User: The target is a Lachnospiraceae unsaturated glucuronyl hydrolase: MREIRNVFEMCLKKLENTMRDMPCSLPEYYACSTGDYFHKYEEAPHDFMNTETWQPSFFTGQAVIAWEATKDEKYIKWLESFQHVYRDKVFLHSEHTMHDLGFLYILYSVGMYRITGDEAYKVISLKAADELAKRFNMKGGFIRAWGCAGDQGDDRAGVAIIDCMMNLSLLFWASEVTGNPFYRDIAVRHSDTVMKYFVREDGSVYHAYRFDPESGKALEGENFCGFGKDSSWARGASWAIYGFANCYIHTGNEKYLNISERICENFIDSVKAENADAVIPVWDFRLPKEKEPAEDTSAAAITASAVCEILKYRKNEKLRSYCEEVTTELIKEKYFDSSTDIPGMIQESNGLHHYTLFGDYYFMELLAKKEYHLISLW

The starting minibinder is: NREKLIELLEKLKAILAEKQPNHHDVKMTFVKIMNLYLNNPELEPFKDEVIDIARQVRKFAIEYGGM

Backbone model:
Amino acid sequence: MREIRNVFEMCLKKLENTMRDMPCSLPEYYACSTGDYFHKYEEAPHDFMNTETWQPSFFTGQAVIAWEATKDEKYIKWLESFQHVYRDKVFLHSEHTMHDLGFLYILYSVGMYRITGDEAYKVISLKAADELAKRFNMKGGFIRAWGCAGDQGDDRAGVAIIDCMMNLSLLFWASEVTGNPFYRDIAVRHSDTVMKYFVREDGSVYHAYRFDPESGKALEGENFCGFGKDSSWARGASWAIYGFANCYIHTGNEKYLNISERICENFIDSVKAENADAVIPVWDFRLPKEKEPAEDTSAAAITASAVCEILKYRKNEKLRSYCEEVTTELIKEKYFDSSTDIPGMIQESNGLHHYTLFGDYYFMELLAKKEYHLISLW
Amino acid sequence: NREKLIELLEKLKAILAEKQPNHHDVKMTFVKIMNLYLNNPELEPFKDEVIDIARQVRKFAIEYGGM
Repeated sequence: MREIRNVFEMCLKKLENTMRDMPCSLPEYYACSTGDYFHKYEEAPHDFMNTETWQPSFFTGQAVIAWEATKDEKYIKWLESFQHVYRDKVFLHSEHTMHDLGFLYILYSVGMYRITGDEAYKVISLKAADELAKRFNMKGGFIRAWGCAGDQGDDRAGVAIIDCMMNLSLLFWASEVTGNPFYRDIAVRHSDTVMKYFVREDGSVYHAYRFDPESGKALEGENFCGFGKDSSWARGASWAIYGFANCYIHTGNEKYLNISERICENFIDSVKAENADAVIPVWDFRLPKEKEPAEDTSAAAITASAVCEILKYRKNEKLRSYCEEVTTELIKEKYFDSSTDIPGMIQESNGLHHYTLFGDYYFMELLAKKEYHLISLW
Repeated sequence: NREKLIELLEKLKAILAEKQPNHHDVKMTFVKIMNLYLNNPELEPFKDEVIDIARQVRKFAIEYGGM
């Protein structure tokens, strides 16, 4: 539609201005949820090699989308400048990685391999897939989220988080390009574990789940990012919806599409529980009354982008209607910042009353799917 | 503004001292600190304290990955 195309073009201008201002590195402070603030305090920078790094590729992913939409070589030239940084992280500093290798490498080197065919990006992406696979606990059937893969003394050794459902796309990709089922089998094992333990009867999801790292025994639901253990973190539900849709796409097993739809229907019901006209979720669906019900536009964008994929395989009017509502709502002045000199795109992200880089990425991805027929990177 | 910044700094330090700090509480409090500090030039004397709390938030993020 014309209005969506106009907003996407403003996103391209924001991206172009940022590419000019950050020519050869992705400062950590811009890549995190408070990145704009750290940009002004360069004396306390974040290094891409830091273990906790997960967000910079939401920025490189924007440039991949921009190239796919426009075919403009400036995006490729800028993206090529980061190859050494991504190569070195997995080849020289692999002890400083966590499960977020999927976010990092799908949106950079897998994307670059797709758009350029340069075998260097395939080699880098396969190394990232190997490092992700090393995090798999064979007895428990889960990919460890945090901490160094070999550190069994770490309290986090048995913790998986719902966000990892998105990282599985790197493993699926690795099996597709090598013909080796090893990566796919790990991704399927993790997906089945998440389906069994993370997804509650009503279609809500735990943020995290704790396993005994030695025996693999499932212990209990856990929470780090939502309001509490028994709460319903909105972006966590979004990750589950999209991740299970991806599992269906890569495996053809309808159980994953079915659970993606069930979680999404619960998500929509939760958004509309107190107001049928509501579109943007609060950041946790089970906030007590004394907590400010801050919105999460990133959860909306991720969910709508996932619905674009689901609808390729399933007729579902409830999901279709909600995806249209989200797309229409996010481009309004309340959420979309039309000031092209400001790098942030959608406001009210993550319950922070601010932009986030991942929220902006999934917003661009959503618009590109609707207006430019973007083929999902996931 | 000065008293509010001091309160937010103390609040964030208390959250970070918990056995298992909630990630949203850390992020929300930190964003409030940064919005207040960056939008009010009279708060410049608190620069070192703001940098220090930013480093503590980063140390927390290293422990629990991606904030």

Where do they meet?

Advisor: The binder's second and third helices and adjoining loops cover a site made mostly of target loops, rich in aromatics such as Phe38, Trp146, Phe224 and Trp283. All structures and binding effects here are model predictions, so experiments might disagree.

User: Binder loop residue Asn22 hydrogen-bonds to the target's Gly226 backbone, while Arg58, in helix 3, engages target His46 and salt-bridges Glu52. Assess whether p.Asn22Arg + p.Arg58Pro damages binding.

Advisor: It does; predicted binding suffers. The mutant cannot be placed reliably. Proline cannot form the salt bridge and probably distorts the helix, though either substitution could be responsible.

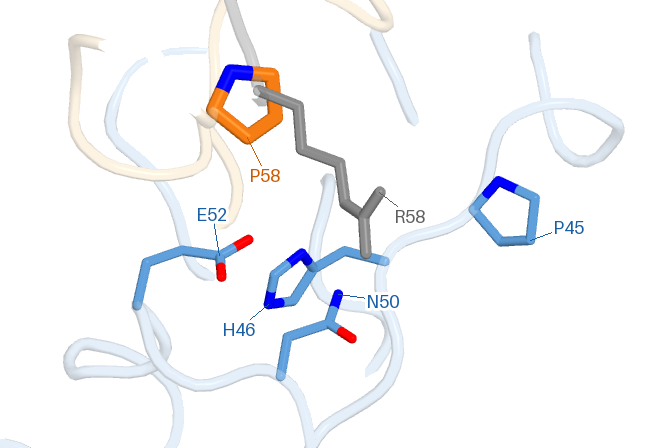
Substitution p.Arg58Pro is overlaid on the earlier pose near target His46 and Glu52, with the old side chain gray, the new orange and target residues blue. The close-ups each come from a single predicted structure, whose polar contacts are dashed; a bond that most other predictions lack is treated as absent in the text.

User: Binder loop residue Gly65 grazes target Glu52, Met98 and Trp146. Could p.Asn22Glu + p.Gly65Glu, which also replaces target Gly226's partner, cost some grip?

Advisor: Yes, the modelled grip loosens, and no dependable pose emerges. Glutamate at 65 may crowd the site or repel target Glu52, but losing Asn22 could also matter.

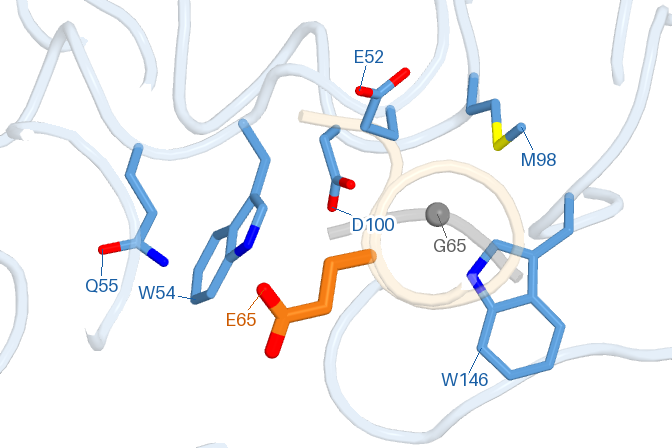
Substitution p.Gly65Glu is overlaid on the earlier pose near target Glu52, Met98 and Trp146.

User: In binder helix 2, Lys27 sits near the like-charged target Arg235, and Asn35 hydrogen-bonds to target Tyr37. How does p.Lys27Glu + p.Asn35Phe fare against the incumbent?

Advisor: About equally in the predictions, so the starting design stays. Glu27 hydrogen-bonds to target Asn350 and rests against Leu352, while Phe35 makes little contact. Binder Phe30 loses target Phe38, so losses may offset any charge relief.

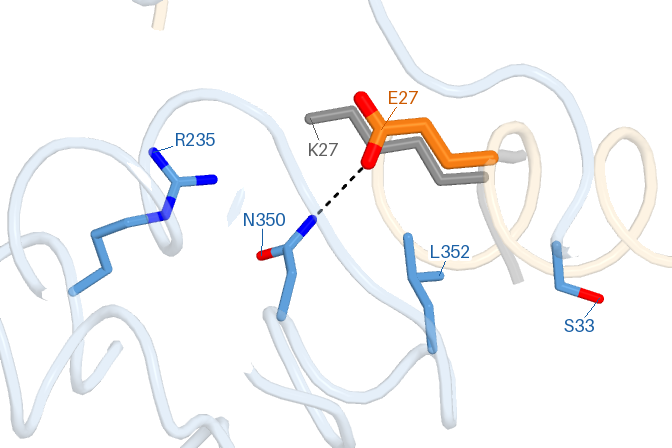
Substitution p.Lys27Glu appears with target Arg235, Asn350 and Leu352.

User: Binder loop residue Gln20 hydrogen-bonds to target Glu222 and leans on Phe224; the binder's Tyr37, in helix 2, meets target Tyr41. Could p.Gln20Asn + p.Tyr37Ala boost binding?

Advisor: No, binding is expected to stay level, and neither is kept. Both shorter side chains largely give up their contacts, suggesting those contribute little.

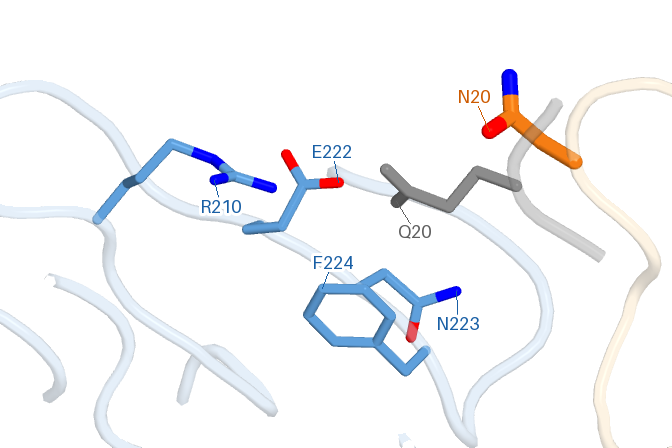
Substitution p.Gln20Asn appears with target Glu222 and Phe224.

User: Quick check on p.Lys27Leu + p.Tyr37Asn, again changing the neighbours of target Arg235 and Tyr41: gain, loss, or wash?

Advisor: A predicted wash, so the incumbent stands. Leu27 settles against target Leu352, and Asn37 finds no steady partner. Removing the lysine's charge again brings no net benefit, so the repulsion may be mild.

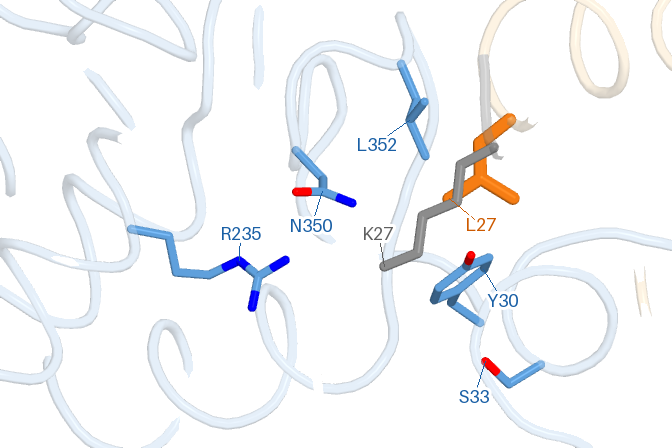
Substitution p.Lys27Leu appears with target Arg235 and Leu352.

User: Phe30, in binder helix 2, rests on target Phe38, and binder Gly65 skims target Trp146. Assess whether p.Phe30Trp + p.Gly65Phe harms binding.

Advisor: It does; computed binding weakens, and the pose is uncertain. Both substitutions add bulk, possibly more than the site accommodates.

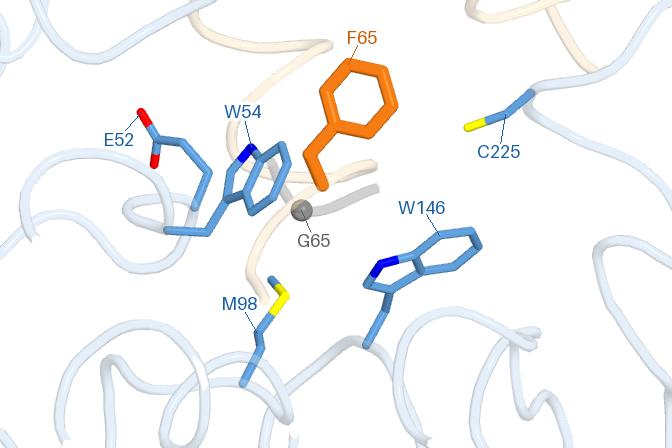
Substitution p.Gly65Phe is overlaid on the earlier pose near target Trp54, Met98 and Trp146.

User: His24, in binder helix 2, lies against target Trp283 and Gly351, while binder Asn35 bonds to target Tyr37. Could p.His24Asn + p.Asn35Gln loosen the binder's hold?

Advisor: Yes, the predicted hold loosens, and the starting design remains. No trustworthy contacts emerge, but the smaller asparagine might cover the tryptophan ring less well.

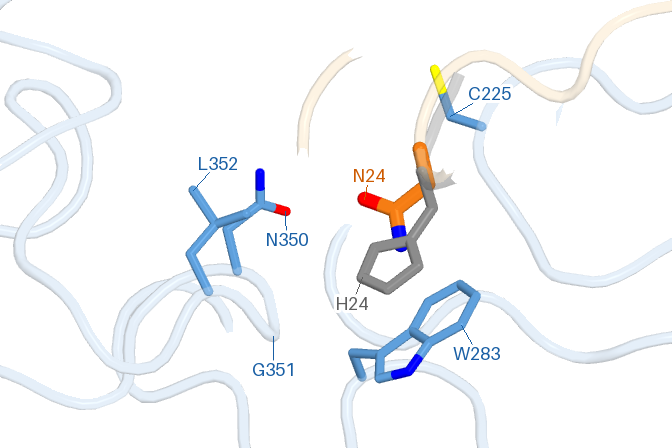
Substitution p.His24Asn appears with target Trp283 and Gly351.

User: Binder Gln20 and Asn35 still bond to target Glu222 and Tyr37, respectively. Briefly, how does p.Gln20His + p.Asn35His compare with the incumbent?

Advisor: It fares far better in the predictions and becomes the incumbent. His20 only brushes target Asp155, and His35 target Asp36 and His354. Elsewhere, binder Gly65 gains a backbone-to-backbone hydrogen bond with target Trp54, while some contacts with target Lys291 and Tyr41 disappear. The histidines' own contacts don't explain the gain; the binder may seat differently.

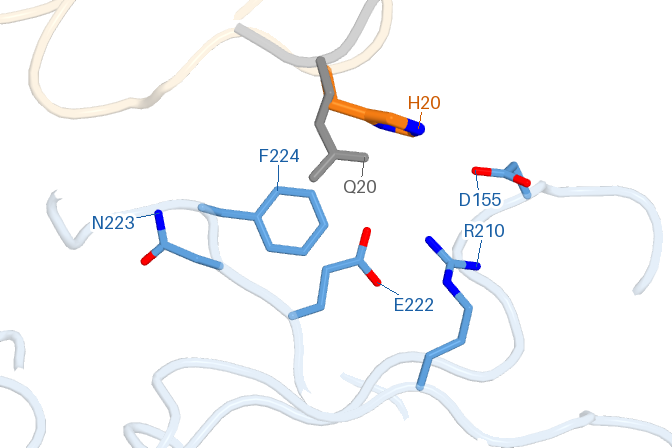
Substitution p.Gln20His appears with target Asp155, Glu222 and Phe224.

User: In binder helix 3, Ala61 hardly reaches target Glu52, while Tyr64 nestles against target Trp146, Arg156 and Phe224. Could p.Ala61His + p.Tyr64Met strengthen binding?

Advisor: No, predicted binding drops sharply, with no reliable placement. Methionine lacks the flat ring that probably suits this aromatic patch, and His61 might add crowding.

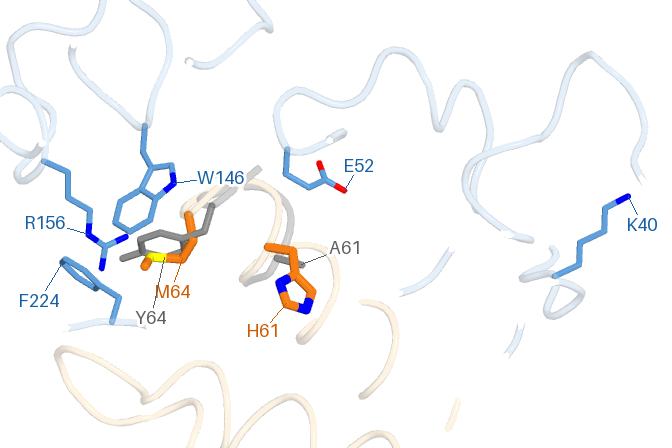
Substitutions p.Ala61His + p.Tyr64Met appear with target Glu52, Trp146, Arg156 and Phe224.

User: Binder His24 touches target Trp283 and Gly351, and the binder's terminal Met67 now makes a backbone hydrogen bond to target Trp54. Is p.His24Gln + p.Met67Leu a gain, loss, or wash?

Advisor: A predicted gain, and both carry forward. Gln24 stays against target Trp283 and hydrogen-bonds to the Asn350 backbone, while Leu67 makes only glancing contact. Glutamine's reach and amide may let it do both jobs, although its effect isn't isolated.

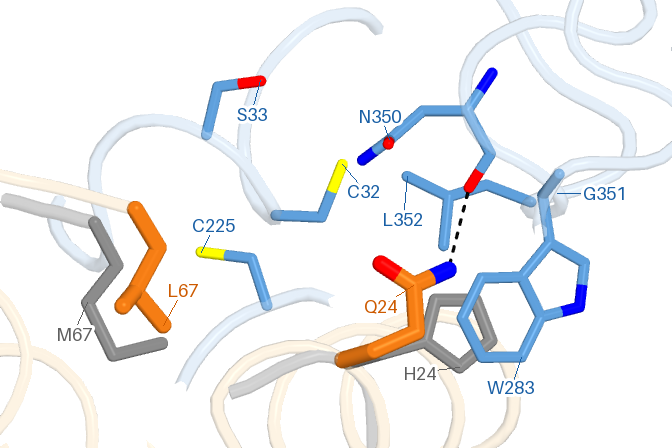
Substitutions p.His24Gln + p.Met67Leu appear with target Ser33, Trp283 and Asn350.

User: Binder His20 brushes target Asp155, and Gly65 holds its backbone bond to target Trp54. Assess whether p.His20Lys + p.Gly65Thr damages binding.

Advisor: It does; modelled binding suffers badly, and no convincing pose remains. Every mutant replacing Gly65 has lost ground, suggesting a need for glycine's size or flexibility, though each carries another substitution.

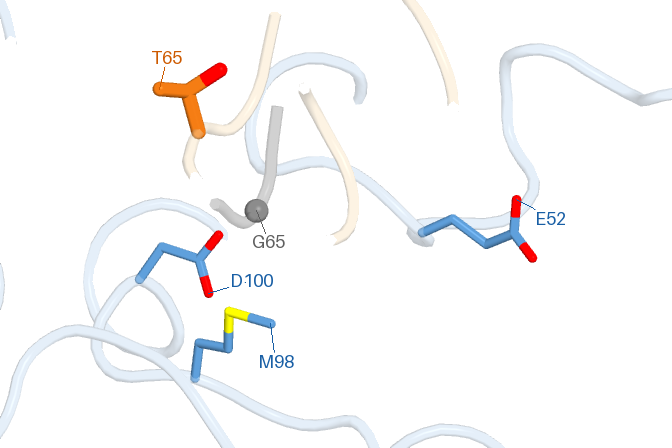
Substitution p.Gly65Thr is overlaid on the earlier pose near target Glu52, Met98 and Asp100.

User: Binder Gln24 contacts target Trp283 and Asn350; binder Tyr64 sits in the aromatic patch, its backbone bonding to target Trp146. Could p.Gln24Ser + p.Tyr64Trp cost some grip?

Advisor: Yes, the predicted grip loosens greatly. Ser24 still touches target Trp283 but bonds to the Cys225 backbone instead. Trp64 keeps the packing partners but loses the hydrogen bond. The larger ring may shift the backbone, or serine's bond may be a poor replacement.

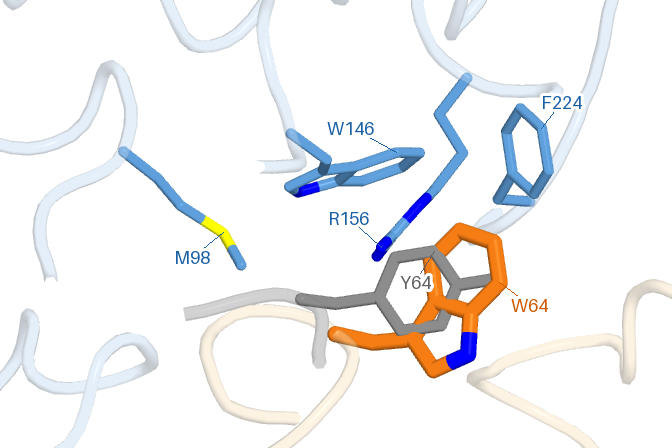
Substitution p.Tyr64Trp appears with target Trp146, Arg156 and Phe224.

User: His23, in binder helix 2, lies against target Trp146, Phe224 and Cys225, pairing backbones with Phe224. Arg55, in helix 3, grazes target Tyr41. How does p.His23Asn + p.Arg55Val fare against the incumbent?

Advisor: Far worse, by prediction, with the pose unresolved. Losing histidine's ring seems the likelier cause, though valine also suits helices less well than arginine.

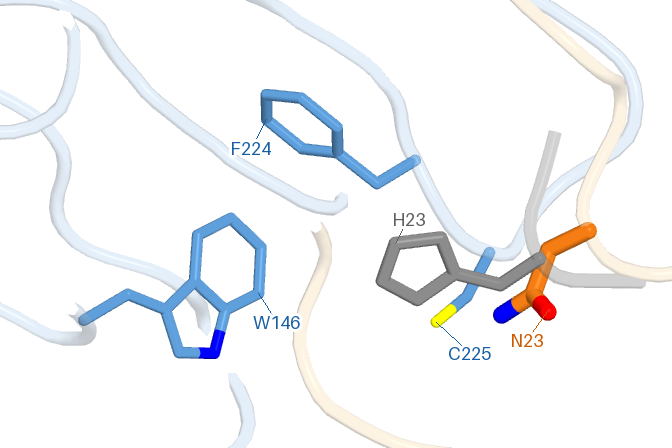
Substitution p.His23Asn appears with target Trp146, Phe224 and Cys225.

User: Which design comes out best, and what does this target want?

Advisor: The best carries p.Gln20His + p.His24Gln + p.Asn35His + p.Met67Leu and is predicted to bind far better than the start, with a confidently modelled interface: NREKLIELLEKLKAILAEKHPNHQDVKMTFVKIMHLYLNNPELEPFKDEVIDIARQVRKFAIEYGGL

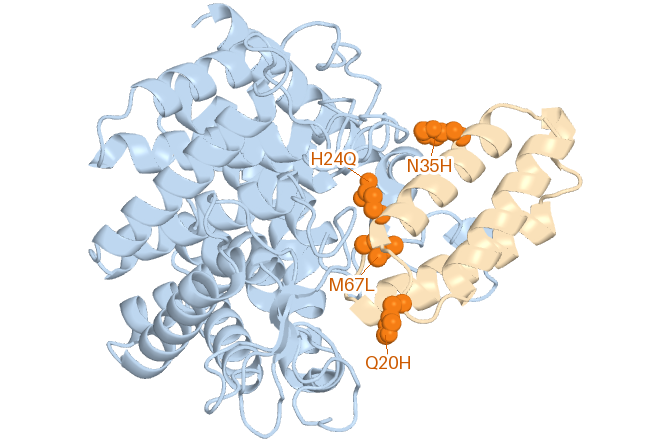
The final complex shows the target pale blue, the binder pale orange and the substituted side chains as orange spheres.

Since substitutions come in pairs, single-position preferences are inferences. The predictions favor rings at binder His23 and Tyr64 against target Trp146 and Phe224, a long amide at 24 reaching target Trp283 and Asn350, and glycine at 65 beside target Trp54. Hydrophobic binder residues Met28, Phe30, Val31, Met34 and Leu38 cover target Leu352, Tyr37 and Phe38. Binder positions 20, 27 and 37 look more forgiving.

They also favor keeping binder Asn22 for its bond to the target backbone, and avoiding proline in helix 3, side chains at 65, shorter ones at 24, and replacements for His23 or Tyr64.